The binding site on the Co2+/Mg2+ efflux protein ApaG poses a problem of mixed chemistry. Aromatic and aliphatic side chains lie exposed on its strands and loops, interspersed with charges of both signs, so a binder must cover nonpolar surface while accommodating the polar groups around it. Here a helical minibinder of 90 residues is varied against this site. All structures and effects come from comparing computed models, and none has been measured.

Target sequence: MNKLDKINISCKSSYLEQRSDKSKHLYFFVYNIQILNESVKAYQLLSRYWEITDSNQNKQIIKGDGVVGEQPIIEPKQKFSYNSFCPLKTQFGTMKGYYIFRENSSGDEYKVKIPEFVLTVPNSIN

Starting binder sequence: MSLEEIKEELDELFDEIIYVAFDDGDRSLDYLKRFEERFKYLFKELRDRDEEDVDKEEIRQLRRSANSLLDLLEFKMKEVKKEEEEEKKQ

Predicted structure:
Amino acid sequence: MNKLDKINISCKSSYLEQRSDKSKHLYFFVYNIQILNESVKAYQLLSRYWEITDSNQNKQIIKGDGVVGEQPIIEPKQKFSYNSFCPLKTQFGTMKGYYIFRENSSGDEYKVKIPEFVLTVPNSIN
Amino acid sequence: MSLEEIKEELDELFDEIIYVAFDDGDRSLDYLKRFEERFKYLFKELRDRDEEDVDKEEIRQLRRSANSLLDLLEFKMKEVKKEEEEEKKQ
């Protein structure tokens, strides 16, 4: 849908060694999501859907209202950003999913895809 | 609670929830639900300080972190609930 191209989502992740414990197969990652509303309409982030896949092909599905306890309204040409975390049992995994946004002027809802990104312990790839 | 005490409680919850989420031992749904009271109290303390109009951005970031941790707890509770239901079918 053409309006879906006006909400731009970018994702970054980092391994946080200080919260990780290899002996317990705990690998802790922090990620940042940036959402830019390039449209002329205001959108409210209503809910999230995440698919988290580890190196053993185990999948976790996370659904919920909002993000970080908020359902922000992102005005035209504005950005919303947040951090969160994802512990894994493996040194590598991926996250992908979508947000549900509501166009405030019409009440119409849209699914906006979150681009897949990687969670990796730096040494596990090299 | 002072701001520092709120940070300490959040750190303790973080460590305990992360441990429980990846502990190979069995954790019952009733055990995990006990964390809900600590979150309820923590959110109340964060709300009370937000109303005092002091350190608003830091309070917001702490509230976001607490919500992220609560999400992890709720995901684990959903997993345990599903496992308990599967055991009843056997």

The starting design meets the target with helices 1 and 3. Each trial makes one or more substitutions in the parent sequence, meaning the best design up to that point, and is compared with it. Substituted residues always belong to the binder.

## Trial 1: Arg64, Leu69 and Leu72

Changing Arg64 to Gln, Leu69 to Ser and Leu72 to Lys is predicted to weaken binding greatly. In the parent sequence, Arg64 lies against target Val68, forms a salt bridge with target Glu70 and hydrogen-bonds to the backbone of target Ser81. The leucines cover target Phe85 and Pro87. The variant cannot be placed reliably, so its contacts are unknown. Removing a charge and making two nonpolar contacts polar could each harm helix 3.

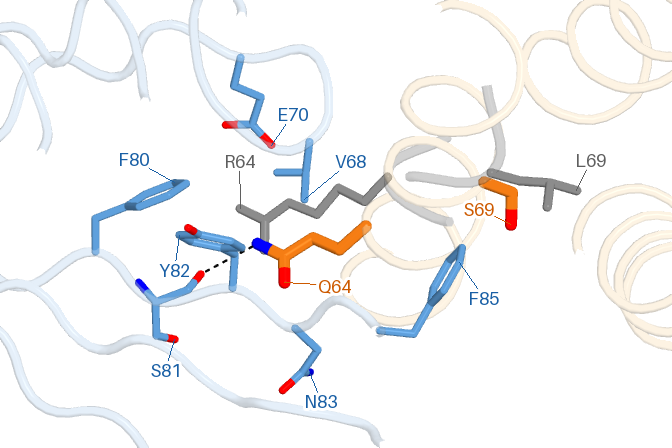
Arg64 to Gln and Leu69 to Ser near target Val68, Glu70, Ser81 and Phe85, with old side chains in gray, new ones in orange and target residues in blue. Each close-up shows one of several predicted models, with close polar atoms joined by dashes; only those that persist from model to model count as bonds in the text.

## Trial 2: Ile18, Ser65 and Phe75

With Ile18 to Val, Ser65 to Val and Phe75 to Leu, predicted affinity is essentially unchanged. On helix 1, the shorter Val18 retains target Leu26 and Phe28 but no longer reaches Pro87. On helix 3, Leu75 keeps target Gln60 and loses Ile62, while Val65 only grazes target Phe85, as the serine does. The lost contacts appear dispensable in this combination.

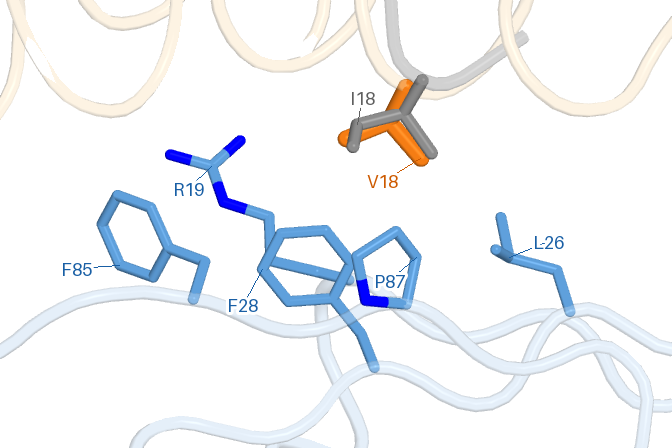
Ile18 to Val beside target Leu26, Phe28 and Pro87.

## Trial 3: Ala21

Ala21 to Val is predicted to be tolerated, with no appreciable effect. Neither side chain at this helix 1 position makes a persistent contact with the target, so the added methyl groups presumably have nothing to bury at the interface.

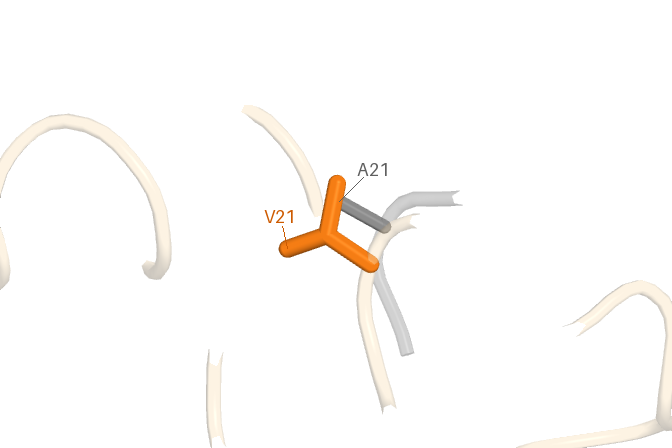
Ala21 to Val, with no target residue near enough to be drawn.

## Trial 4: Phe14, Phe22 and Ser65

Together, Phe14 to Trp, Phe22 to Tyr and Ser65 to Met leave predicted affinity about where it was. Trp14 preserves the phenylalanine's contacts with target Arg19, Phe28 and Phe85 and adds Leu16. Tyr22 stays on target Leu26 and Pro87, exchanging Leu88 and Lys89 for Phe28. Met65 settles against target Phe85, and binder Asp23 now touches target Lys24. The larger side chains fit, but the added contacts bring no net benefit.

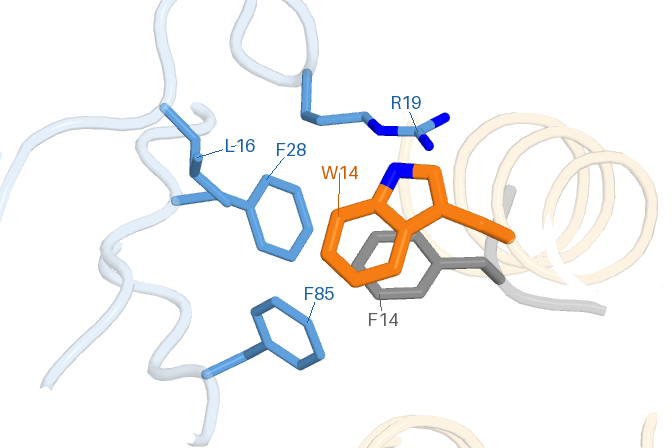
Phe14 to Trp among target Leu16, Arg19, Phe28 and Phe85.

## Trial 5: Phe14

Phe14 to Asp is predicted to destabilize the complex. The aspartate forms a salt bridge with target Arg19, but the ring's packing against Arg19, Phe28 and Phe85 disappears, as does the bridge from binder Asp11 to that arginine. One ion pair thus seems merely to replace another, while a carboxylate is a poor neighbour for the target's aromatic rings.

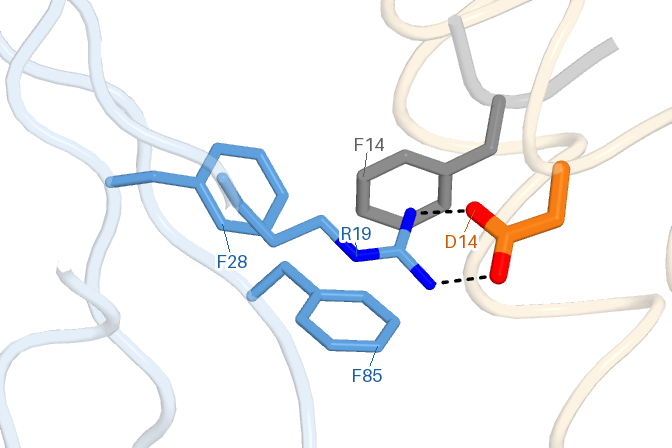
Phe14 to Asp near target Arg19, Phe28 and Phe85.

## Trial 6: Asp71, Phe75 and Glu79

The combination of Asp71 to Lys, Phe75 to Tyr and Glu79 to Asn gives much lower predicted affinity. In the parent's helix 3, Asp71 pairs with target Arg48, Phe75 rests on target Gln60 and Ile62, and Glu79 has no lasting partner. No dependable arrangement emerges for the variant. Repulsion between Lys71 and target Arg48 is a plausible cause, although the other substitutions may contribute.

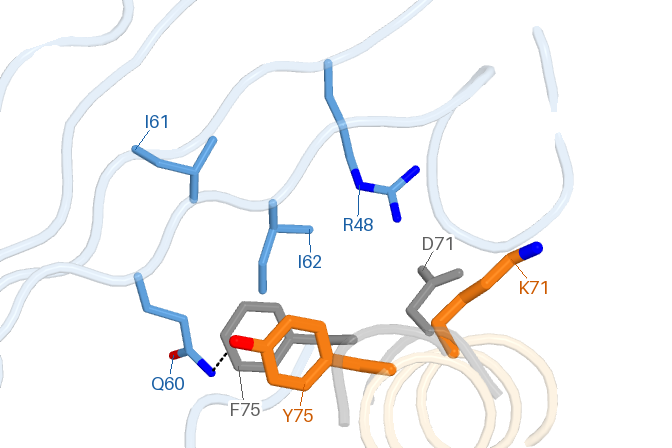
Phe75 to Tyr and Asp71 to Lys near target Arg48, Gln60, Ile61 and Ile62.

## Trial 7: Phe14, Ile18 and Arg60

Substituting Phe14 to Trp, Ile18 to Leu and Arg60 to His is predicted to weaken binding. Trp14 touches the same target residues as the phenylalanine. Leu18 keeps target Phe28 but shifts from Leu26 and Pro87 to Arg19. On helix 3, His60 offers target Glu70 a hydrogen bond in place of a salt bridge. Since Trp14 is accommodated in trial 4, the altered packing at 18 or the lost charge at 60 is the likelier cause.

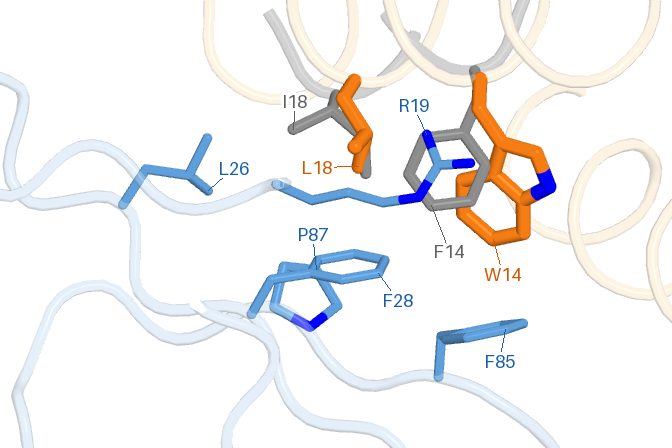
Phe14 to Trp and Ile18 to Leu against target Arg19, Leu26, Phe28, Phe85 and Pro87.

## Trial 8: Phe14

For Phe14 to Ile, predicted affinity is lower. Isoleucine contacts target Arg19 but reaches neither Phe28 nor Phe85. Elsewhere, binder Phe22 gains a backbone hydrogen bond to target Lys89, and binder Arg60 loses its salt bridge with target Glu70. These distant changes suggest that the binder sits somewhat differently, so the cost need not be wholly local.

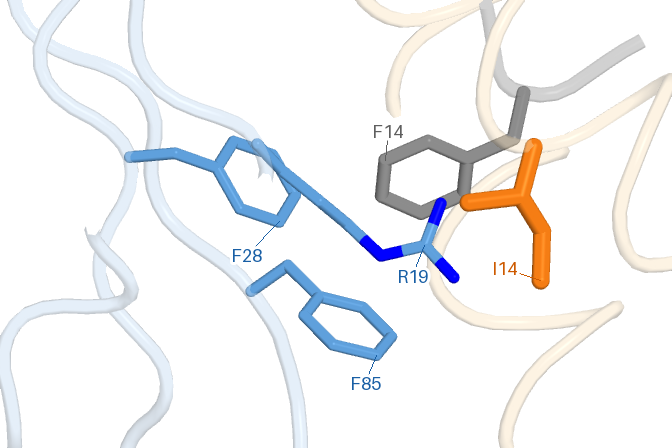
Phe14 to Ile beside target Arg19, Phe28 and Phe85.

## Trial 9: Phe22

On its own, Phe22 to Tyr is predicted to be neutral. The ring remains on target Leu26 and Pro87, loses Leu88 and Lys89, and gains no hydrogen bond to the target through its hydroxyl. As in trial 4, either aromatic residue appears adequate at this end of helix 1.

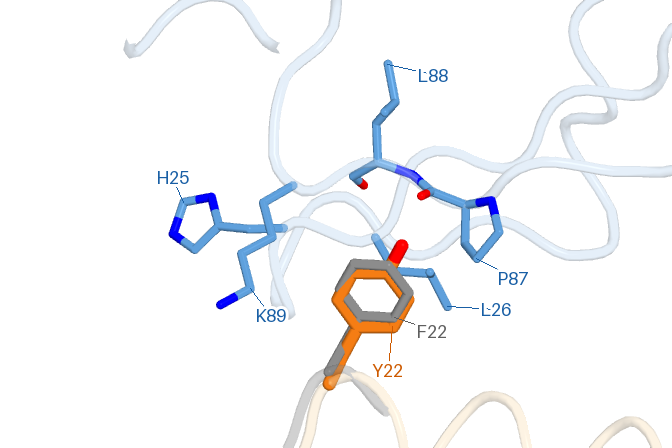
Phe22 to Tyr near target Leu26, Pro87, Leu88 and Lys89.

## Trial 10: Ser68

Ser68 to Ala is predicted to stabilize the complex, and this variant becomes the parent sequence. The serine, on helix 3, hydrogen-bonds to target Ser84 and touches Phe85, whereas alanine packs against both. Binder Phe22 gains target Phe28, binder Asp23 gains contact and a salt bridge with target Lys24, and binder Ile18 leaves target Leu26.

A buried hydroxyl must repay the cost of shedding water, and this hydrogen bond may not do so. Alanine also favors helix formation more than serine does, which could add to the effect.

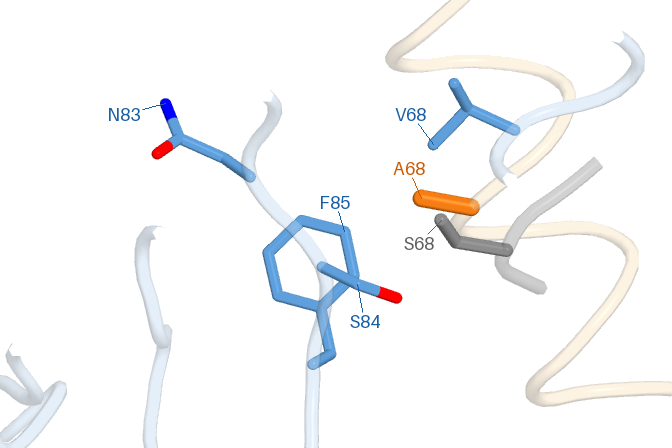
Ser68 to Ala facing target Ser84 and Phe85.

## Trial 11: Phe14

In the Ala68 parent, Phe14 to Leu has little effect on predicted affinity. Leucine retains target Arg19 and gives up Phe28 and Phe85, and the bridge from binder Asp23 to target Lys24 is lost. Isoleucine loses the same aromatic neighbours in trial 8 and fares worse, so those contacts alone cannot explain the outcomes. Leucine's better fit to a helix, or the different parent, may matter.

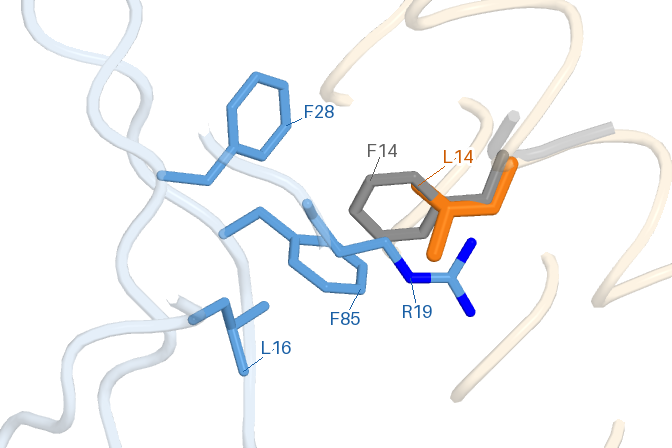
Phe14 to Leu near target Leu16, Arg19, Phe28 and Phe85.

## Trial 12: Arg64, Ser65 and Leu72

Introducing Arg64 to Ile, Ser65 to Tyr and Leu72 to Tyr is predicted to be severely damaging. The parent's Arg64 lies along target Val68, Glu70 and Phe80 and pairs with the glutamate. Leu72 contacts target Phe28 and Pro87, and Ser65 just brushes target Phe85. The variant's position on the target is uncertain. Isoleucine cannot supply the salt bridge, and the tyrosines may crowd the interface. Trial 1 also replaces both Arg64 and Leu72, but neither trial separates their roles.

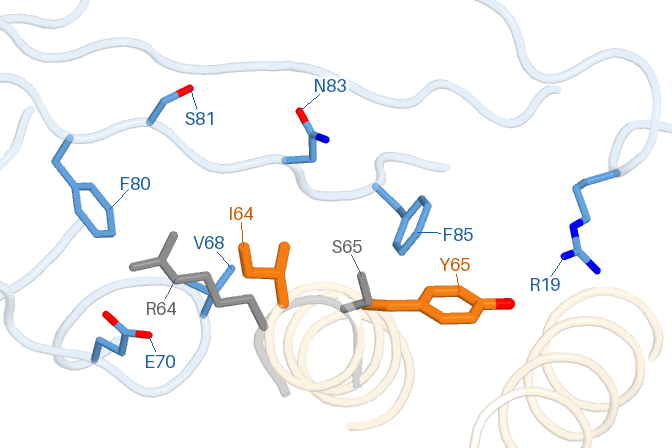
Arg64 to Ile and Ser65 to Tyr, with the variant overlaid on the parent's pose, near target Val68, Glu70, Phe80 and Phe85.

## Trial 13: Asp71

Asp71 to Glu is predicted to be tolerated without clear gain. The longer side chain maintains the salt bridge with target Arg48 and adds a hydrogen bond to the backbone of target Val68. Either acid apparently satisfies the arginine.

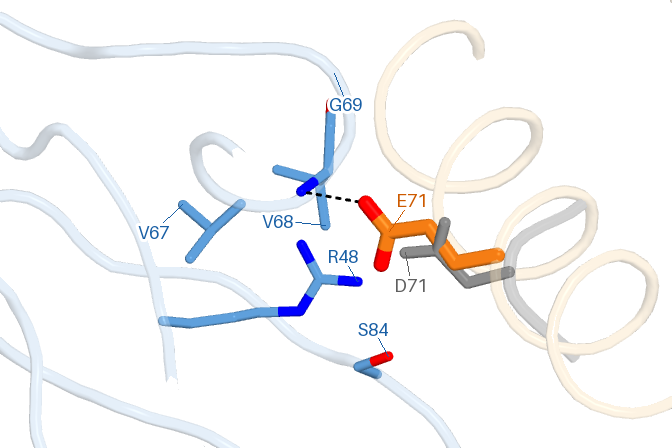
Asp71 to Glu beside target Arg48 and Val68.

## Trial 14: Asp71

Changing Asp71 to Tyr lowers predicted affinity. The ring lies against target Arg48, and the residue hydrogen-bonds to the backbone of target Gly69, but the salt bridge is gone. Together with trials 6 and 13, this suggests that negative charge matters more here than side-chain length or added packing.

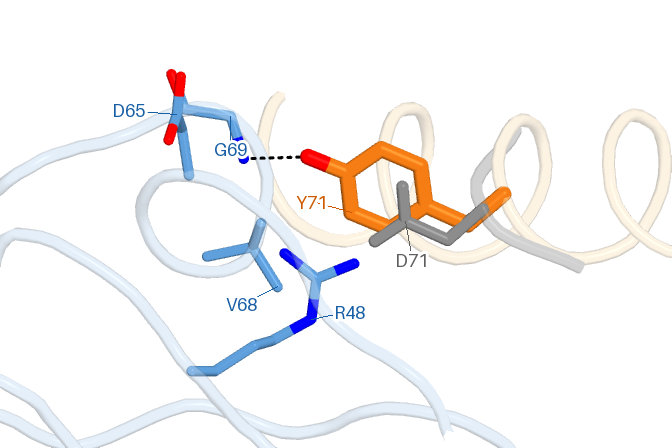
Asp71 to Tyr beside target Arg48 and Gly69.

## Trial 15: Asp11, Ile18 and Leu62

With Asp11 to Glu, Ile18 to Ala and Leu62 to Ala, predicted affinity is higher, and all three are carried into the parent sequence. Glu11 keeps the salt bridge with target Arg19, and Ala18 touches target Arg19 and Phe28, as the parent's isoleucine does. Position 62, on helix 3, has no steady target partner before or after.

The differences appear elsewhere. Binder Phe14 reaches target Leu16, binder Leu69 regains target Phe85, and binder Glu79 pairs with target Lys89, while binder Asp23 loses packing against target Lys24. A smaller residue at 18 may let the helices settle differently, but no single substitution can be credited.

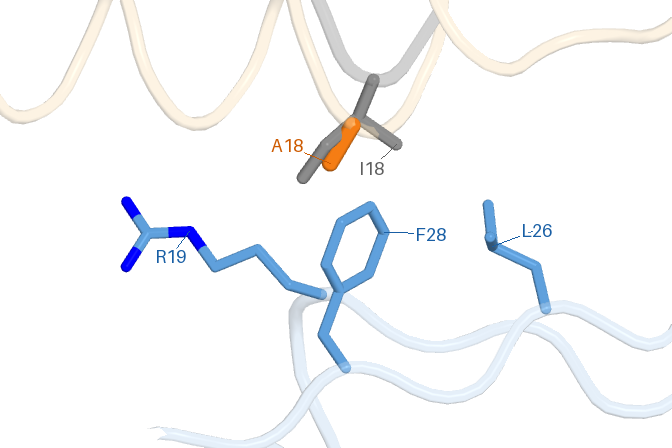
Ile18 to Ala near target Arg19, Leu26 and Phe28.

## Trial 16: Asp15, Arg60 and Asn67

Combining Asp15 to Arg, Arg60 to Glu and Asn67 to Tyr is predicted to destabilize the complex strongly. The charge reversals abolish the salt bridges with target Arg19 and Glu70, respectively, and neither new residue finds a stable partner. Tyr67 covers target Val68 and Gly69, as the asparagine does. Binder Phe14 gains target Phe28, but binder Phe22 and Leu72 lose it, and binder Arg64 loses packing against target Glu70. Placing like charges opposite each other on both helices is the most plausible explanation.

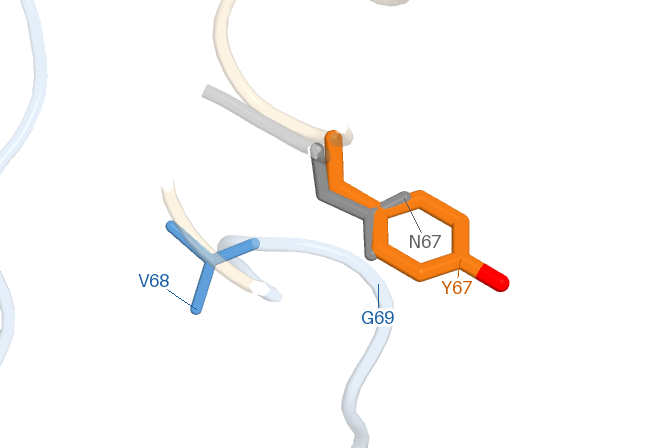
Asn67 to Tyr against target Val68 and Gly69.

## The final design and the site's preferences

The best design is that of trial 15, which differs from the start by Asp11 to Glu, Ile18 to Ala, Leu62 to Ala and Ser68 to Ala. Its predicted affinity is much higher than that of the starting design, and its interface is modelled with confidence.

Final binder sequence: MSLEEIKEELEELFDEIAYVAFDDGDRSLDYLKRFEERFKYLFKELRDRDEEDVDKEEIRQARRSANALLDLLEFKMKEVKKEEEEEKKQ

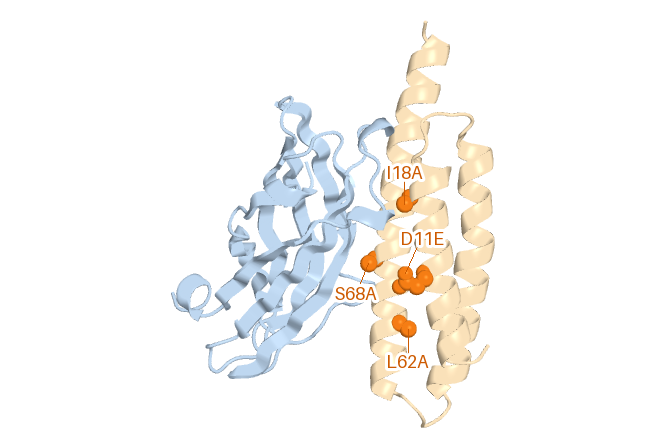
The whole final complex, with the target in pale blue, the binder in pale orange and side chains that differ from the start as orange spheres.

The predictions favor a nonpolar centre over target Phe28, Phe85 and Pro87, supplied by binder Phe22, Leu69 and Leu72 together with Phe14, and extended by Phe75 toward target Gln60 and Ile62. Position 14 accepts Phe, Leu or, in one combination, Trp, and position 22 accepts Phe or Tyr. Small side chains suit the remaining central positions: alanine is favored over serine at 68 and features at 18 in the best design.

Around this centre, the models favor complementary charges: binder acids at 11 and 15 for target Arg19, Asp or Glu at 71 for target Arg48, and arginines at 60 and 64 for target Glu70. Binder Asp23 and Glu79 add pairings with target Lys24 and Lys89. The predictions argue against Asp or Ile at 14 and Tyr at 71. On evidence from combined substitutions only, they also disfavor reversing the charges at 15, 60 and 71, or replacing Arg64 and Leu72 together.